# Minibinder edits against a Streptomyces acyl carrier protein

The target was an acyl carrier protein from Streptomyces.

Target sequence: MPGTTGQRTESRQAALQDWLTTEIAQLLGTEPQDIDRSAAFGEYGLESISGLTLAAAIEDHLGIEVDPTVVWDHPSIDALATHLIEAQAATS

Starting binder sequence: SREERKAILRGQIAPLRKEERKVRIKIRAWLKVLAELEQIRADLEANGHFGDPKVNTAIATVKAILESLAGEWMPLKAKREKLERKLNALN

Folding the sequences together gives this model.
Amino acid sequence: MPGTTGQRTESRQAALQDWLTTEIAQLLGTEPQDIDRSAAFGEYGLESISGLTLAAAIEDHLGIEVDPTVVWDHPSIDALATHLIEAQAATS
Amino acid sequence: SREERKAILRGQIAPLRKEERKVRIKIRAWLKVLAELEQIRADLEANGHFGDPKVNTAIATVKAILESLAGEWMPLKAKREKLERKLNALN
């Protein structure tokens, strides 16, 4: 039944988007509600080293390996969350 | 044959994965060093010592090392992904 799997994925994606937003807000020193999840990370000034830090935090949070450059490969919260959900499914 | 071509590609991919893991380990190690230096700077600032030139130089040096490691990672990944696309096309 296709609806059940889709609902779990949307739930996990929403939780991951929330977590990523919180982590990025901490790295920028701003509030989570000020982050545009669809905007590219470079548009609001995320430093390149912060991308490496975030990739390491993602590995620790999800228990999966990600490329250290994953933040540049998927350069918004929405794109990154979508990729990470797909990466988790491939690992399972 | 198709199976011989797949074996050749796997033999080319495995060493790239190994090199990628080595670079990943170095990145993680240097990120720990950066976090320690940033904590030292925060401690100095909590005691009224801002702009310490030795700590700032060390942080900048470690950031340059991390950027160089990311630069080593990207071509290894690109080459490995190209080979993986060739391997997948043989299925």

Every structure and effect on binding below came from a structure prediction model, so each is presumably a sensible estimate, but none was measured.

## 1. K77N

The K77N variant underperformed the starting design in silico. Lys77, on the binder's second helix, had rested against target Asp67 and formed salt bridges with it and with Asp73. The shorter, neutral asparagine only grazed Asp67, so the lost charge pairing was the likely cost. The starting design remained the current lead.

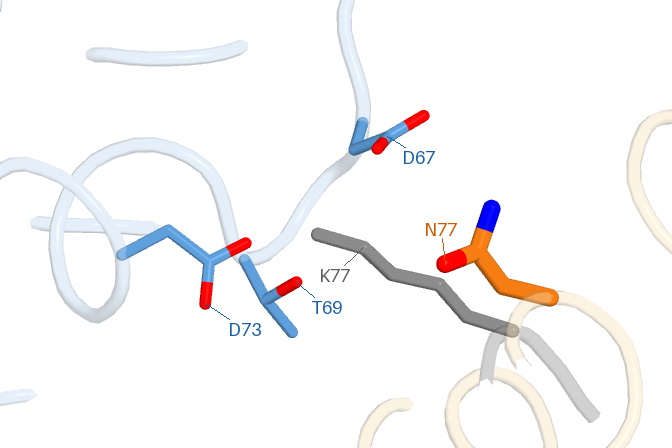
K77N beside target Asp67, Thr69 and Asp73, with the old side chain in gray, the new one in orange and the target's residues in blue. These views use one predicted model apiece and draw its polar contacts as dashes; a bond that most other predictions lack is treated as absent in the text.

## 2. I27Y

Predicted binding was greatly reduced by I27Y, and the edit was dropped. Ile27, on the binder's first helix, had made a nonpolar contact with Pro68 in a target loop. With tyrosine there, the binder could not be placed reliably, perhaps because the ring was too bulky for the space.

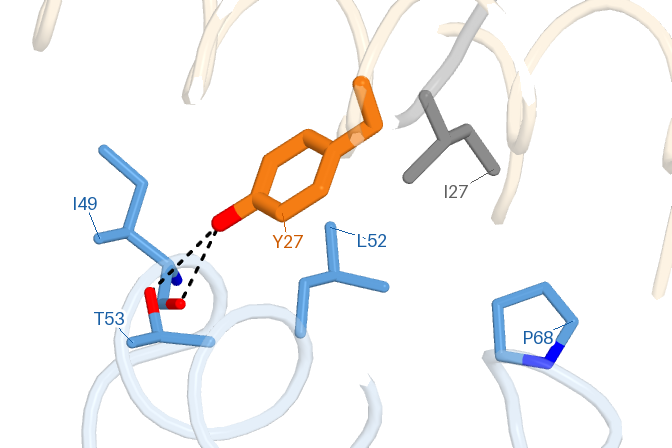
I27Y with target Ile49, Leu52, Thr53 and Pro68.

## 3. R28W

R28W was far inferior to the current lead by the score. From the binder's first helix, Arg28 had lain across target Ala56 and formed salt bridges with Glu59 and Asp60. Tryptophan cannot pair with those acids in the same way, and the variant had no dependable modelled complex.

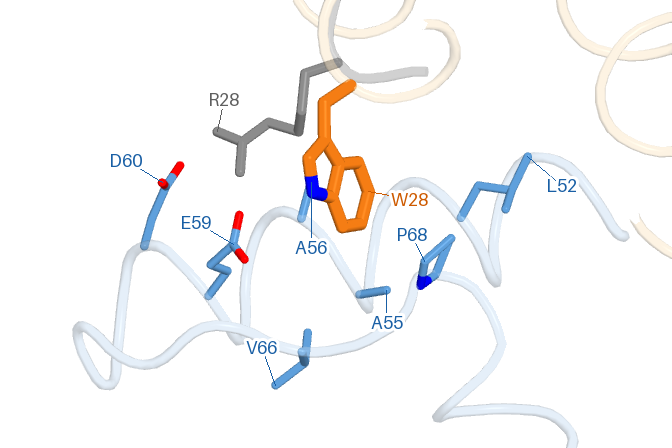
R28W among target residues including Ala56, Glu59 and Asp60.

## 4. R28G

With R28G, the binder was predicted to bind much more weakly, so Arg28 stayed. Glycine removed the side chain that had reached target Ala56, Glu59 and Asp60, and the binder's placement was again uncertain. Since both a large and a tiny replacement fared badly, the missing arginine contacts seemed a better explanation than size.

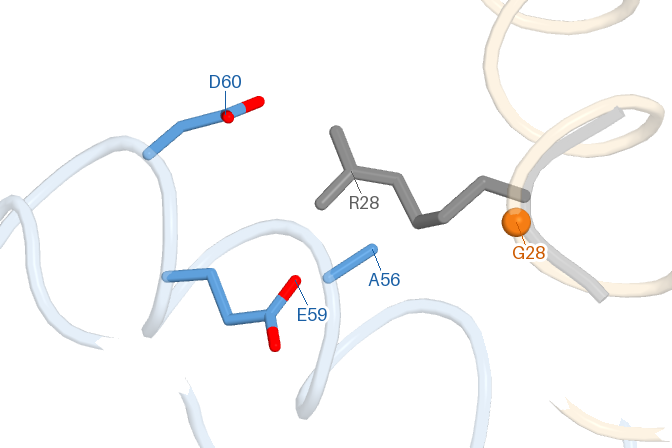
R28G facing target Ala56, Glu59 and Asp60.

## 5. I27V

The I27V edit reduced predicted binding and was not kept. Valine, one carbon smaller than the binder's Ile27, touched target Leu52 instead of Pro68. Together with step 2, this suggested a position sensitive to shape, where simply being nonpolar was not enough.

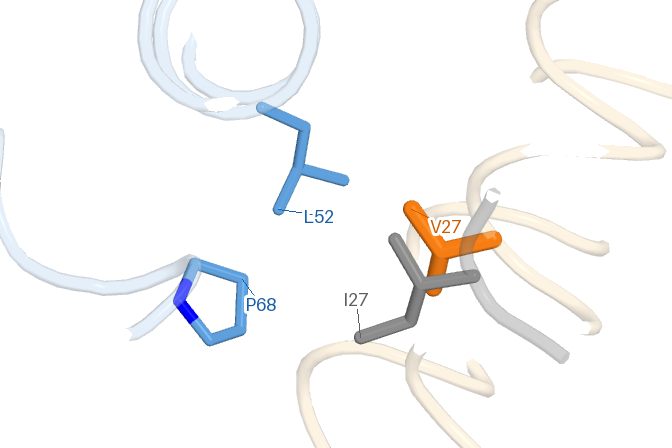
I27V with target Leu52 and Pro68.

## 6. L31K

L31K underperformed the current lead by a wide margin in silico. Leu31, on the binder's first helix, had sat against target Leu52, whereas the lysine variant yielded no trustworthy arrangement of the two proteins. Putting a charge into a leucine-to-leucine contact was probably costly.

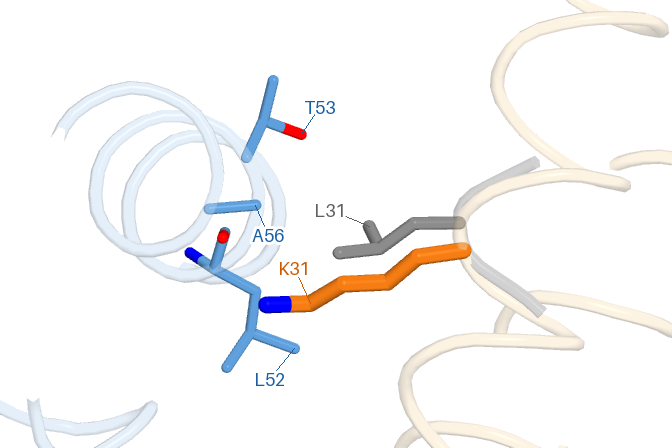
L31K, with the variant laid onto the earlier design's pose, near target Leu52, Thr53 and Ala56.

## 7. K63F

By the score, K63F was inferior, and the current lead stood. Lys63, on the binder's second helix, had paired with target Glu47 and leaned on Ile49. Phenylalanine kept only the Ile49 contact, and binder Arg24 also stopped resting against target Glu65. A charged, flexible side chain may have suited this spot better than a hydrophobic one.

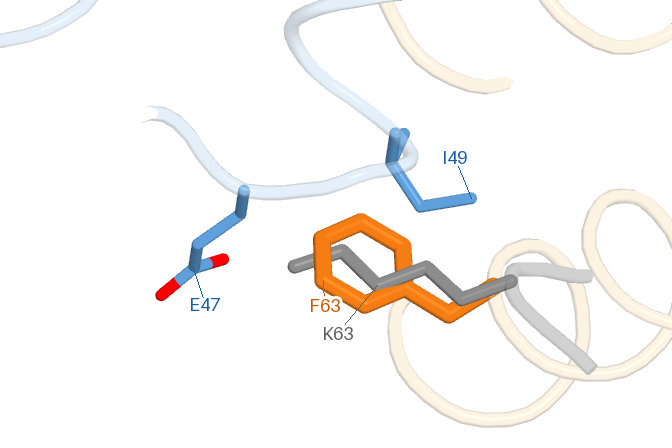
K63F next to target Glu47 and Ile49.

## 8. R24Y

The R24Y variant was predicted to bind far more weakly and was set aside. Arg24, on the binder's first helix, had formed salt bridges with target Glu59 and Glu65, lain along Glu65 and hydrogen-bonded to the backbone of Val66. The variant's complex was too uncertain to show what, if anything, tyrosine offered in exchange.

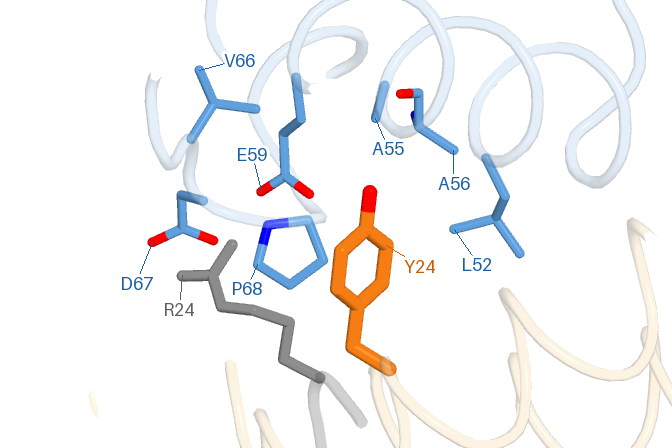
R24Y among target residues including Glu59, Val66, Asp67 and Pro68.

## 9. A70M

Predicted binding improved with A70M, and this variant became the current lead. Ala70, on the binder's second helix, had scarcely reached target Leu52, while methionine settled against both Leu52 and Ser48. Its long, flexible, nonpolar side chain probably filled space that alanine had left open.

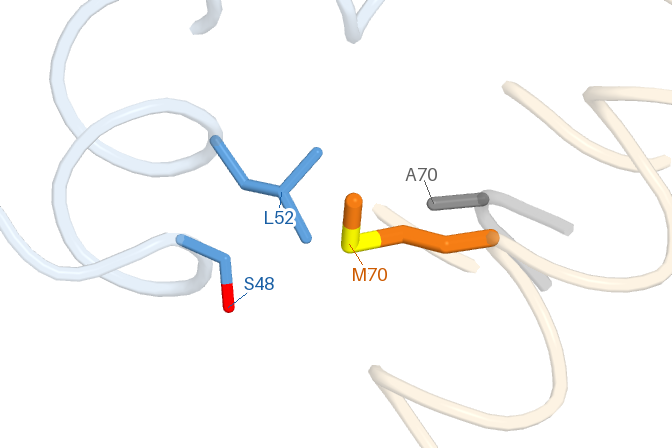
A70M with target Ser48 and Leu52.

## 10. E67D

E67D was inferior by the score to the current lead, which now carried Met70. In that design, Glu67 on the binder's second helix hydrogen-bonded to target Ser48 and lay against Ile49. Aspartate kept the charge but hardly met either residue, which pointed to reach as the important property.

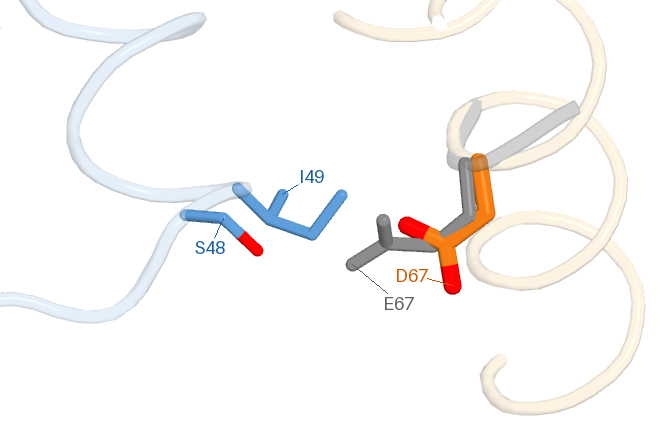
E67D beside target Ser48 and Ile49.

## 11. R24Y

Tried again alongside Met70, R24Y heavily underperformed in silico and was discarded. Binder Arg24 had formed salt bridges with target Glu59, Glu65 and Asp67, plus the hydrogen bond to the Val66 backbone. Tyrosine contacted only Pro68.

Elsewhere, binder Ile27 came off target Pro68 and binder Leu66 came off target Leu52. A new contact from binder Lys77 to target Thr69, and the separation of binder Glu20 from the like-charged target Asp67, apparently did not compensate. Tyrosine seemed to give too little in return for the polar network it replaced.

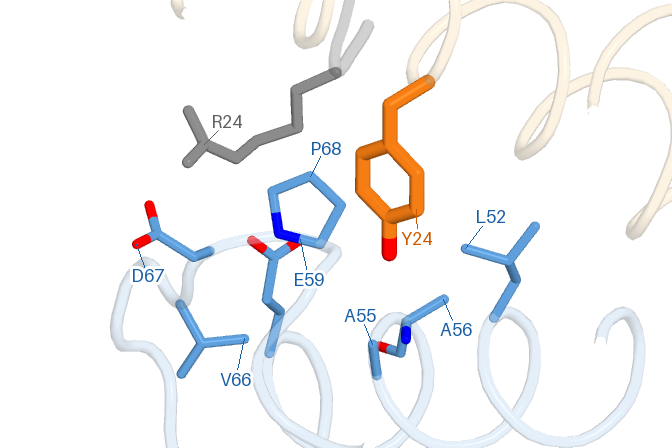
R24Y with nearby target residues including Glu59, Val66, Asp67 and Pro68.

## 12. R28M

R28M sharply reduced predicted binding, leaving the current lead as it was. Methionine resembles the nonpolar stem of the binder's Arg28, which lay on target Ala56, but lacks the charged tip that met Glu59 and Asp60. No reliable complex emerged, adding to the case that the charge mattered.

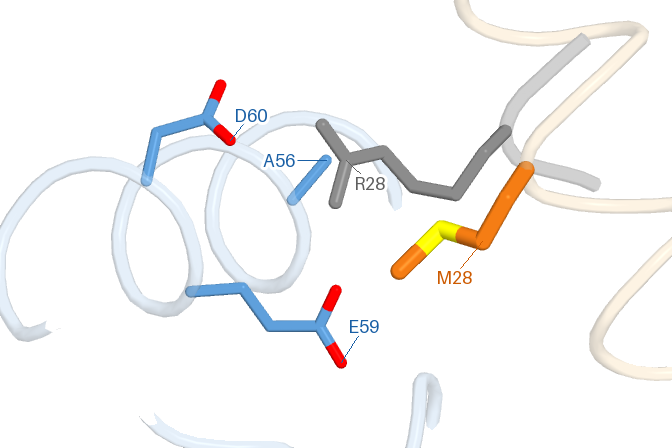
R28M opposite target Ala56, Glu59 and Asp60.

## 13. K63I

The binder carrying K63I was predicted to bind more weakly, so lysine was retained. In the current lead, binder Lys63 only brushed target Ile49 and had no salt bridge to lose. Isoleucine made fuller contact with Ile49, but binder Glu67 lost its hold on target Ser48 and Ile49. As in step 7, a hydrophobic residue here came with losses elsewhere, which may explain the result.

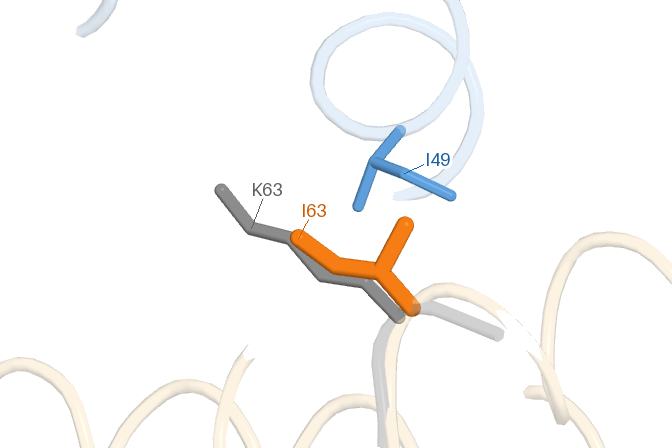
K63I beside target Ile49.

## 14. E67S

In silico, E67S underperformed the current lead. Serine lost the hydrogen bond that binder Glu67 had made to target Ser48 and was almost out of reach of Ile49. Binder Arg24 also lost its salt bridge to target Asp67. Like aspartate, serine was probably too short.

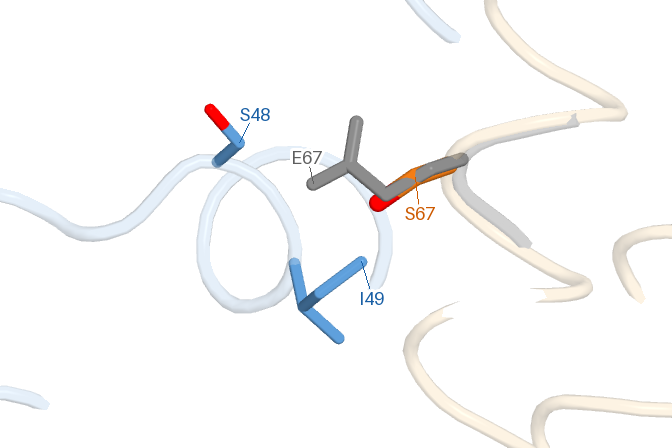
E67S with target Ser48 and Ile49.

## 15. R28F

R28F proved far inferior by the score and was dropped. The ring lay against target Ala56, Glu59 and Pro68, and binder Met70 gained a contact with target Trp72, but the salt bridges from position 28 to target Glu59 and Asp60 were gone. Binder Arg24, Leu31 and Glu67 also lost interactions with target Asp67, Thr53 and Ser48, respectively. Extra nonpolar contact appeared to be no substitute for charge pairing here.

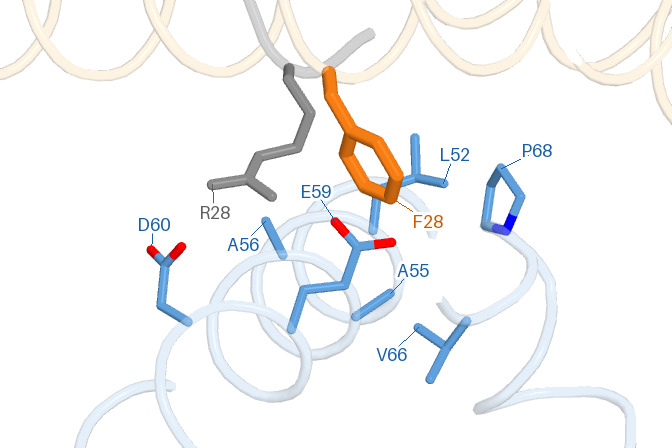
R28F among target residues including Ala56, Glu59, Asp60 and Pro68.

## 16. W73Y

W73Y outperformed the current lead in silico and was carried forward with A70M. Trp73, on the binder's second helix, had covered target loop residues Asp67, Pro68 and Thr69. Tyrosine kept those contacts and added a hydrogen bond to Asp67.

Binder Met70 and Met74 now reached target Trp72, and Met74 also met target Thr69, so the smaller ring may have let the helix sit closer. Binder Glu20 was no longer near the like charge of target Asp67. These changes apparently outweighed losing the hydrogen bond from binder Glu67 to target Ser48 and the salt bridge from binder Arg80 to target Asp67.

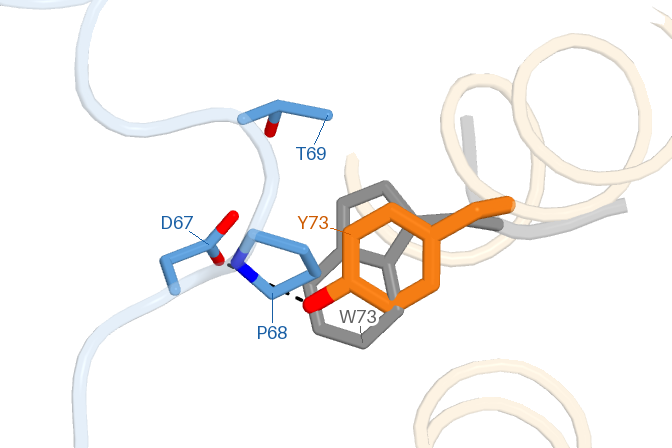
W73Y against target Asp67, Pro68 and Thr69.

## 17. R24F

With R24F, the binder was predicted to bind more tightly, and the edit joined the current lead. By then, binder Arg24 had a diminished polar network, touching target Glu65 and Pro68 and forming a salt bridge only with Glu65. Phenylalanine spread across target Ala55, Glu59, Asp67 and Pro68.

Binder Arg17 and Arg21 gained salt bridges to target Asp67 and Glu59, respectively, plausibly taking over the old arginine's role. On the other hand, binder Leu31, Leu66 and Met70 lost their respective contacts with target Thr53, Leu52 and Trp72, and binder Glu20 again approached target Asp67. The contrast with tyrosine might reflect a poorly accommodated hydroxyl, but tyrosine was tried only before W73Y, so the background could also have mattered.

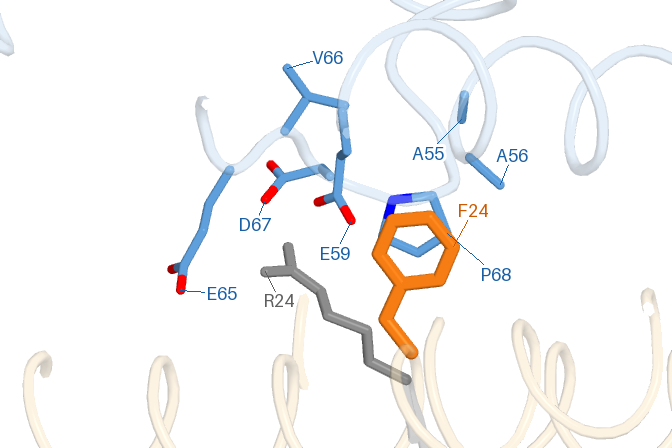
R24F with target residues including Ala55, Glu59, Asp67 and Pro68.

## Final design

The best design combined A70M, W73Y and R24F. It was far superior to the starting design by the score, and its interface was predicted with confidence.

Final binder sequence: SREERKAILRGQIAPLRKEERKVFIKIRAWLKVLAELEQIRADLEANGHFGDPKVNTAIATVKAILESLMGEYMPLKAKREKLERKLNALN

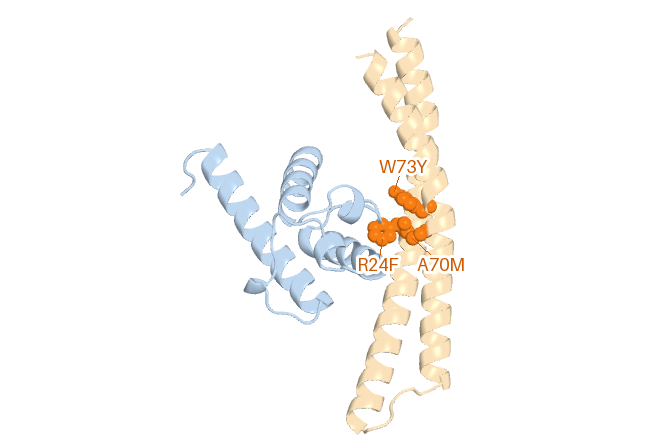
The whole final complex, with the target in pale blue, the binder in pale orange and the side chains changed by R24F, A70M and W73Y as orange spheres.

## What this target wants from a binder

The predictions favored nonpolar side chains over target Ile49 and Leu52. In the final design, binder Ile27, Leu31 and Met70 gathered around Leu52, while binder Leu66 met Ile49. Target Pro68 and its neighbors were best served by aromatic rings, with tyrosine preferred to tryptophan at binder position 73 and, in that background, phenylalanine preferred to arginine at 24.

Around this center, the predictions favored long, positive side chains facing the target's acids. Binder Arg28, paired with target Glu59 and Asp60, tolerated none of the replacements tried. Binder Lys77 reached target Asp73 and Thr69. Binder Arg17, Arg21 and Arg80 added further salt bridges, though no edit tested them.

The binder changes to avoid, by these predictions, were an uncharged residue at 28, asparagine at 77, lysine at 31, tyrosine at 24 or 27, valine at 27, hydrophobic replacements for Lys63, and side chains shorter than glutamate at 67.